# Designing a minibinder against a DUF488 family protein

The target is a DUF488 family protein from Lactobacillaceae: MVYMVKIERIYGTESKGYRILIDSLWPRGVSKEKAAIDLWAKDIAPSADLRKQFYDHDIDEMAFRAIYLTELSSNPASKDFLQTLRDHEDSVLLYAAKDDHENNAKVLADYLKRQGFDFSKNEPEKEPDKDDQESKI

The starting design is a 92-residue minibinder: SEEKKEREKIIEKFIELLEENKKFLDPKDIEEVKKYLKKYKDDKEAIKFVGNAVKDIEFVLKNGLPDEQLKTFLQQKLLSVLDEFKKKEKKQ

The site centres on a target helix bearing Met62, Ala63, Ala66, Ile67 and Thr70, next to a loop containing Ile59 and Asp60. The binder meets it with its third and fourth helices and the loop between them. All structures and effects here come from comparing computed models, and none is measured.

## Asparagine 63 to glutamine, lysine 90 to alanine

In the binder, Asn63 rests on target Ile67, while Lys90 has no lasting contact. The candidate is predicted to bind worse, and the starting design remains the working design. No reliable complex emerges, so the cause is unclear.

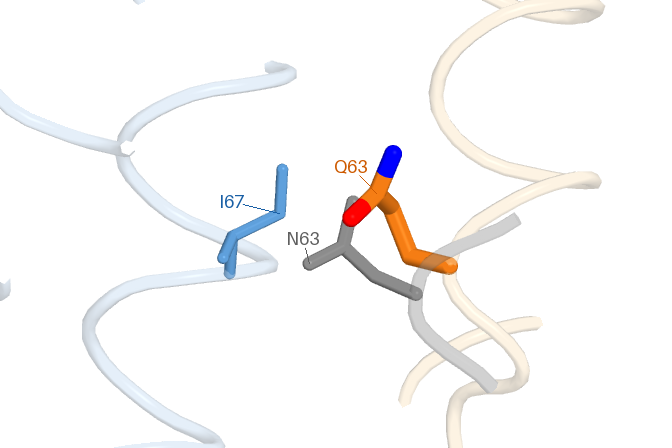
Asparagine 63 to glutamine beside target Ile67, with the old side chain gray, the new one orange and target residues blue. Here and below, any dashes link polar atoms that lie close in one sampled model; some don't hold up in repeat predictions, and the text doesn't count them.

## Aspartate 56 to arginine, leucine 65 to threonine

Binder Asp56 touches target Ala63 and hydrogen-bonds to the backbone of target Asp60, despite their like charges. Binder Leu65 lies against target Ala66 and Thr70. This pair is expected to hurt badly and is dropped. The model cannot place the binder confidently; arginine's bulk or the loss of leucine's hydrophobic surface could be responsible.

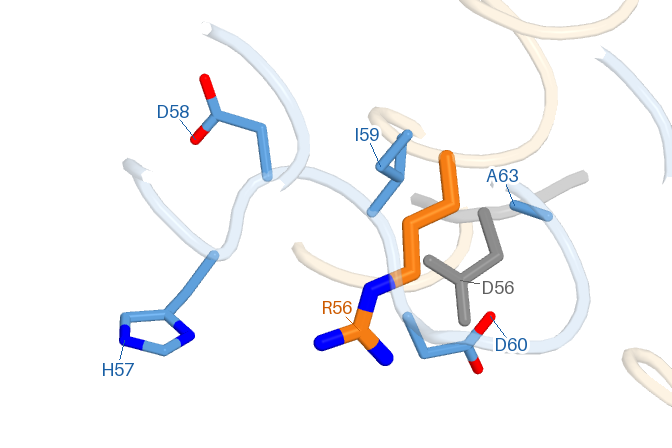
Aspartate 56 to arginine near target Asp60 and Ala63.

## Lysine 9 to arginine, threonine 72 to glutamate

Neither binder residue contacts the target consistently. The candidate is expected to be a stronger binder and becomes the working design. Glu72 forms salt bridges with target Arg65 and Arg114, although binder Asp56 leaves target Ala63. Arg9 stays out of the interface, making the charge pairing the likelier explanation.

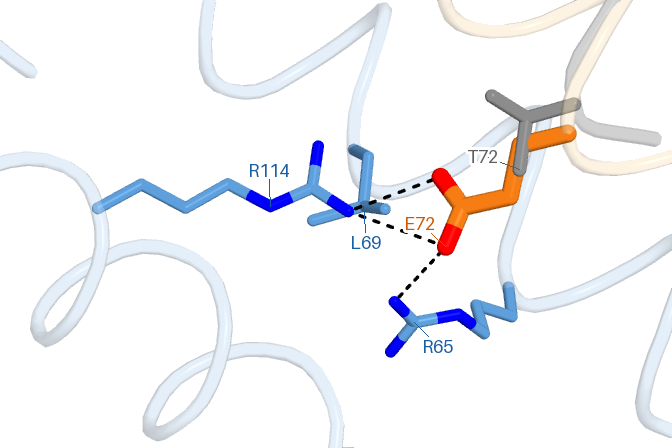
Threonine 72 to glutamate near target Arg65 and Arg114.

## Phenylalanine 59 to methionine

Binder Phe59 sits against target Gln53, Ile59 and Ile67. Methionine is predicted to impair binding, so phenylalanine stays. The new side chain loses target Ile67, suggesting that a broad ring spans this patch better than a slender chain.

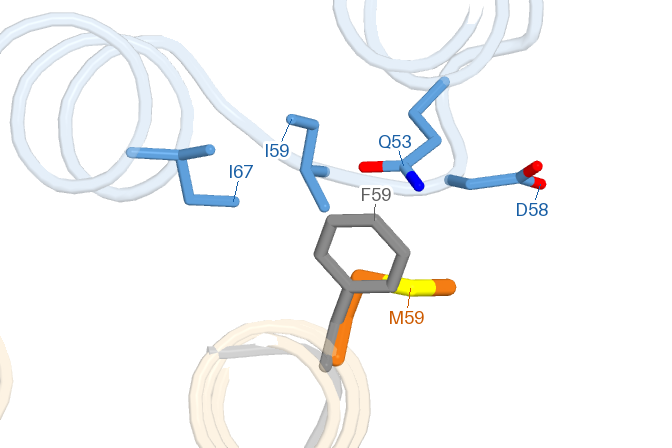
Phenylalanine 59 to methionine among target Gln53, Ile59 and Ile67.

## Phenylalanine 59 to tyrosine, asparagine 63 to glutamine

Binder Phe59 covers that same patch, sharing target Ile67 with binder Asn63. Together the substitutions are predicted to improve binding, and both are kept. The contact partners are unchanged, so they do not explain the gain. Gln63 also appeared in the weaker candidate with Ala90, a reminder that a pair's outcome cannot be assigned to either member.

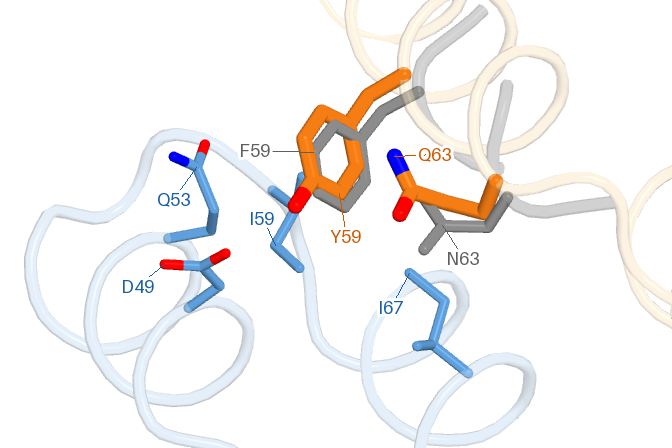
Phenylalanine 59 to tyrosine and asparagine 63 to glutamine near target Gln53, Ile59 and Ile67.

## Isoleucine 47 to methionine, valine 50 to alanine, glutamate 72 to aspartate

Binder Ile47 and Val50 lack steady target contacts, while Glu72 pairs with target Arg65 and Arg114. The result is expected to be a weaker binder and is set aside. Asp72 loses the salt bridges, probably because it is too short, though the other substitutions may also disturb the binder's own packing.

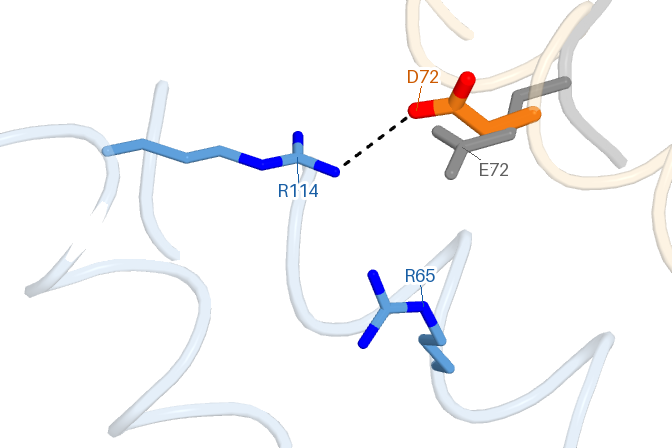
Glutamate 72 to aspartate near target Arg65 and Arg114.

## Aspartate 56 to threonine, tyrosine 59 to tryptophan

Binder Asp56 hydrogen-bonds to the backbone of target Asp60, and binder Tyr59 covers target Gln53, Ile59 and Ile67. The candidate is predicted to bind worse, and neither substitution is retained. Trp59 keeps the same partners, but Thr56 only grazes target Asp60 and Ala63. The missing hydrogen bond is a plausible cause.

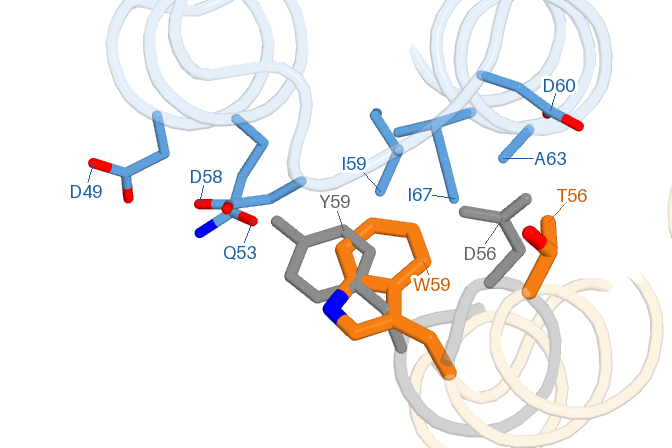
Tyrosine 59 to tryptophan and aspartate 56 to threonine near target Ile59, Asp60 and Ile67.

## Glutamine 69 to tyrosine, phenylalanine 73 to glutamine

Binder Gln69 brushes target Ala66, Leu69, Thr70 and Arg114, while binder Phe73 lies on target Met62, Ala63 and Ala66. Binding is predicted to be far worse, so the working design stands. No dependable binding position is found. Small alanines leave room for a ring, and polar glutamine probably covers them poorly, although Tyr69 may contribute.

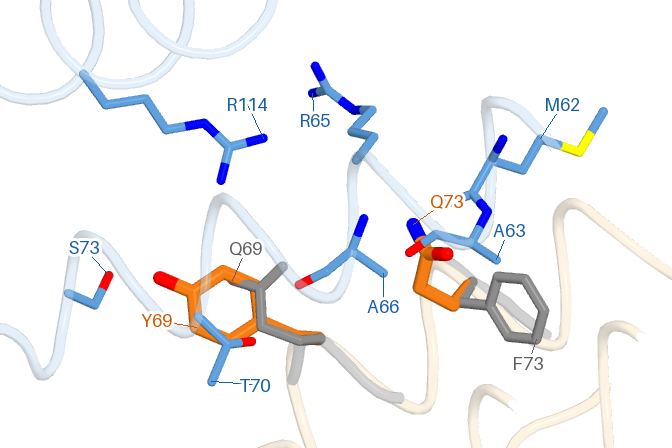
Phenylalanine 73 to glutamine and glutamine 69 to tyrosine, overlaid on the earlier pose near target Met62, Ala66 and Thr70.

## Glutamate 72 to tyrosine, phenylalanine 73 to tryptophan, lysine 77 to tyrosine

Binder Glu72 pairs with target Arg65 and Arg114, Phe73 covers target Met62, Ala63 and Ala66, and Lys77 pairs with target Asp60. The combination is expected to be a much weaker binder and is discarded. Its placement is uncertain, but removing both charges while adding bulk could spoil the fit.

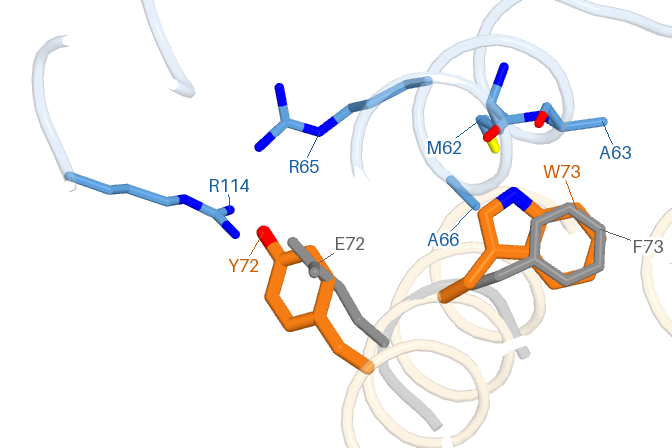
Phenylalanine 73 to tryptophan and glutamate 72 to tyrosine, overlaid on the earlier pose near target Met62, Arg65 and Arg114.

## Phenylalanine 49 to methionine, glutamine 69 to histidine, glutamine 76 to aspartate

Binder Phe49 has no steady target contact, Gln69 skims the surface around target Thr70, and Gln76 grazes target Met62. These substitutions are expected to help, and all enter the working design. His69 settles against target Leu69 and Thr70, hydrogen-bonding to the latter, as suits a flat, polar ring. Asp76 meets target Met62, binder Glu68 gains a salt bridge with target Arg114, and Met49 stays clear. Several of these gains may matter.

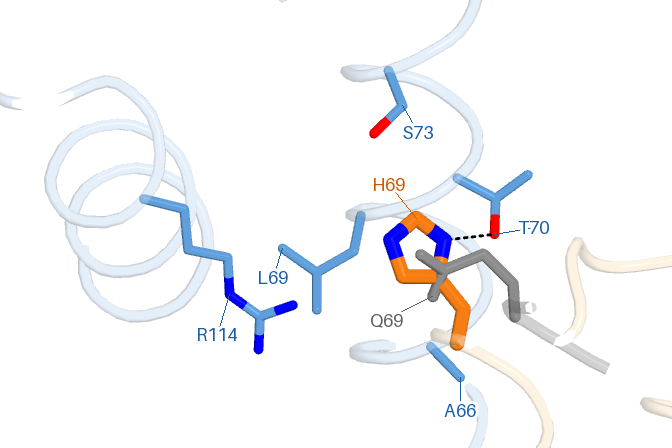
Glutamine 69 to histidine beside target Leu69 and Thr70.

## Valine 60 to phenylalanine, glutamate 72 to methionine, lysine 77 to tyrosine

Binder Val60 touches target Ala63, Glu72 now pairs with target Arg114, and Lys77 pairs with target Asp60 while leaning on Met62. The changes are predicted to impair binding severely and are rejected. Without a trustworthy complex, crowding at position 60 and the lost charges are both possible causes.

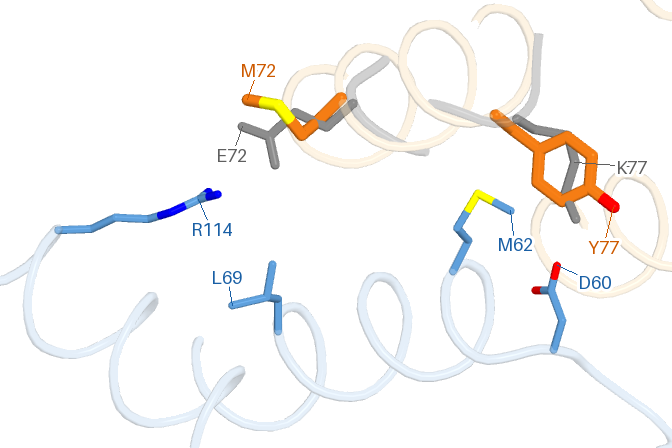
Glutamate 72 to methionine and lysine 77 to tyrosine, overlaid on the earlier pose near target Asp60, Met62 and Arg114.

## Aspartate 56 to glutamate, valine 60 to phenylalanine, glutamate 68 to arginine

Binder Asp56 sits against the like-charged target Asp60, Val60 against target Ala63, and Glu68 pairs with target Arg114. This candidate is predicted to bind far worse and is not kept. Again the binder has no convincing placement. Phe60 may be too large, and Arg68 would put a positive charge near a target arginine.

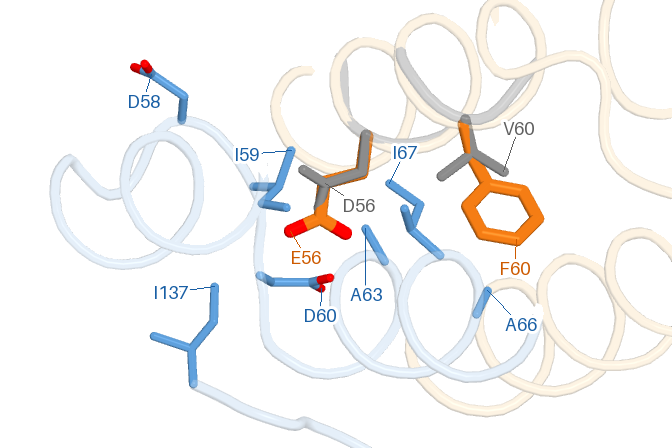
Aspartate 56 to glutamate and valine 60 to phenylalanine, overlaid on the earlier pose near target Asp60 and Ala63.

## Lysine 77 to valine

Binder Lys77 contacts target Asp60 and Met62. Valine is expected to hurt, so lysine remains. Val77 keeps target Met62 but cannot form the salt bridge. Binder Asp56 regains target Ala63, yet binder Glu68, His69 and Asp76 lose target Arg114, Leu69 and Met62, respectively. The cost may reflect this wider loosening.

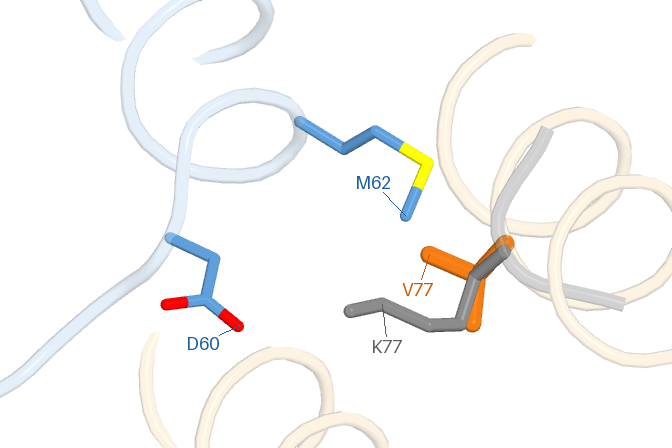
Lysine 77 to valine near target Asp60 and Met62.

## Leucine 65 to tyrosine, glutamate 84 to aspartate

Binder Leu65 rests on target Ala66 and Thr70, whereas Glu84 makes no steady contact. The pair is predicted to impair binding greatly and is left behind. No credible complex results. Both candidates that replace Leu65 fare badly, suggesting that its shape matters, though neither changes it alone.

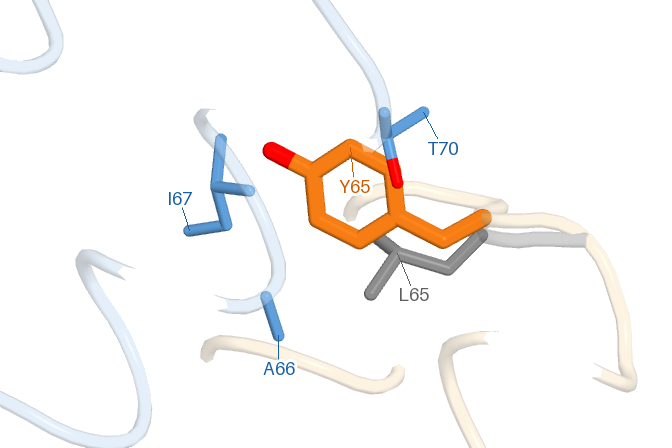
Leucine 65 to tyrosine, overlaid on the earlier pose near target Ala66, Ile67 and Thr70.

## Aspartate 56 to asparagine

Binder Asp56 presses its negative charge close to target Asp60. Asparagine is predicted to improve binding and joins the working design. It touches target Ile59 and Asp60 and hydrogen-bonds to the latter's backbone. The amide probably relieves repulsion while preserving aspartate's shape.

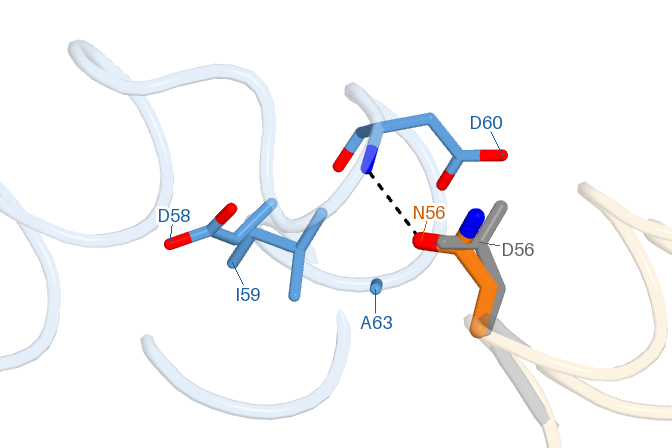
Aspartate 56 to asparagine beside target Ile59 and Asp60.

## Lysine 77 to valine, with Asn56 present

Binder Lys77 still pairs with target Asp60 and touches Met62. Predicted binding is essentially unchanged, and the working design keeps lysine. Val77 again retains only target Met62. Perhaps lysine previously offset the repulsion between binder Asp56 and target Asp60, a role that Asn56 makes unnecessary.

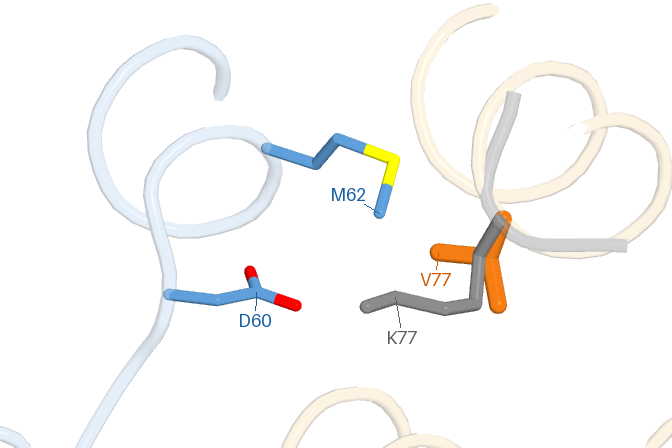
Lysine 77 to valine beside target Asp60 and Met62.

## The final design

The best design carries Arg9, Met49, Asn56, Tyr59, Gln63, His69, Glu72 and Asp76. Its interface is modelled confidently, and it is predicted to bind far better than the starting design.

Its sequence is: SEEKKERERIIEKFIELLEENKKFLDPKDIEEVKKYLKKYKDDKEAIKMVGNAVKNIEYVLKQGLPDEHLKEFLQDKLLSVLDEFKKKEKKQ

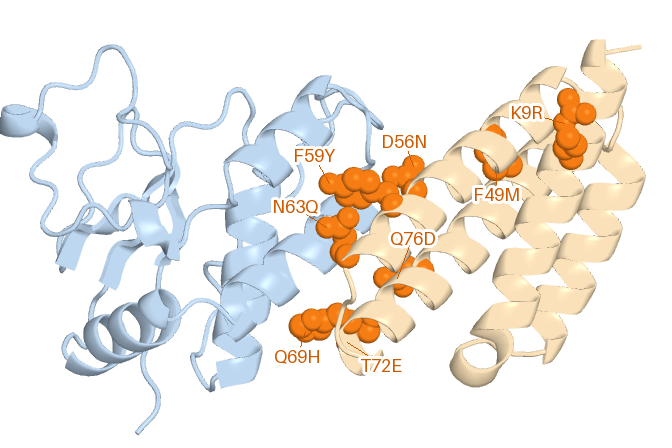
The whole final complex, with the target pale blue, the binder pale orange and side chains that differ from the start as orange spheres.

## What this target wants

The predictions favor a closely fitted hydrophobic centre. Binder position 59 suits an aromatic ring across target Gln53, Ile59 and Ile67, with Tyr59 and Gln63 a favored pairing. Binder Val60, Leu65 and Phe73 cover the surface around target Ala63 and Ala66. Every candidate that enlarges these side chains or makes them polar fares much worse, though always alongside other substitutions.

Around that centre, the models favor a neutral amide at binder position 56 beside target Asp60, histidine at 69 against target Thr70, and glutamates at 68 and 72 that reach target Arg114. Of these, only Asn56 is isolated by a single substitution, and once it is present, the charge on binder Lys77 appears dispensable. The predictions argue against methionine at 59 or an acid at 56 and, less directly, against shortening or neutralizing Glu72 or reversing the charge at 68.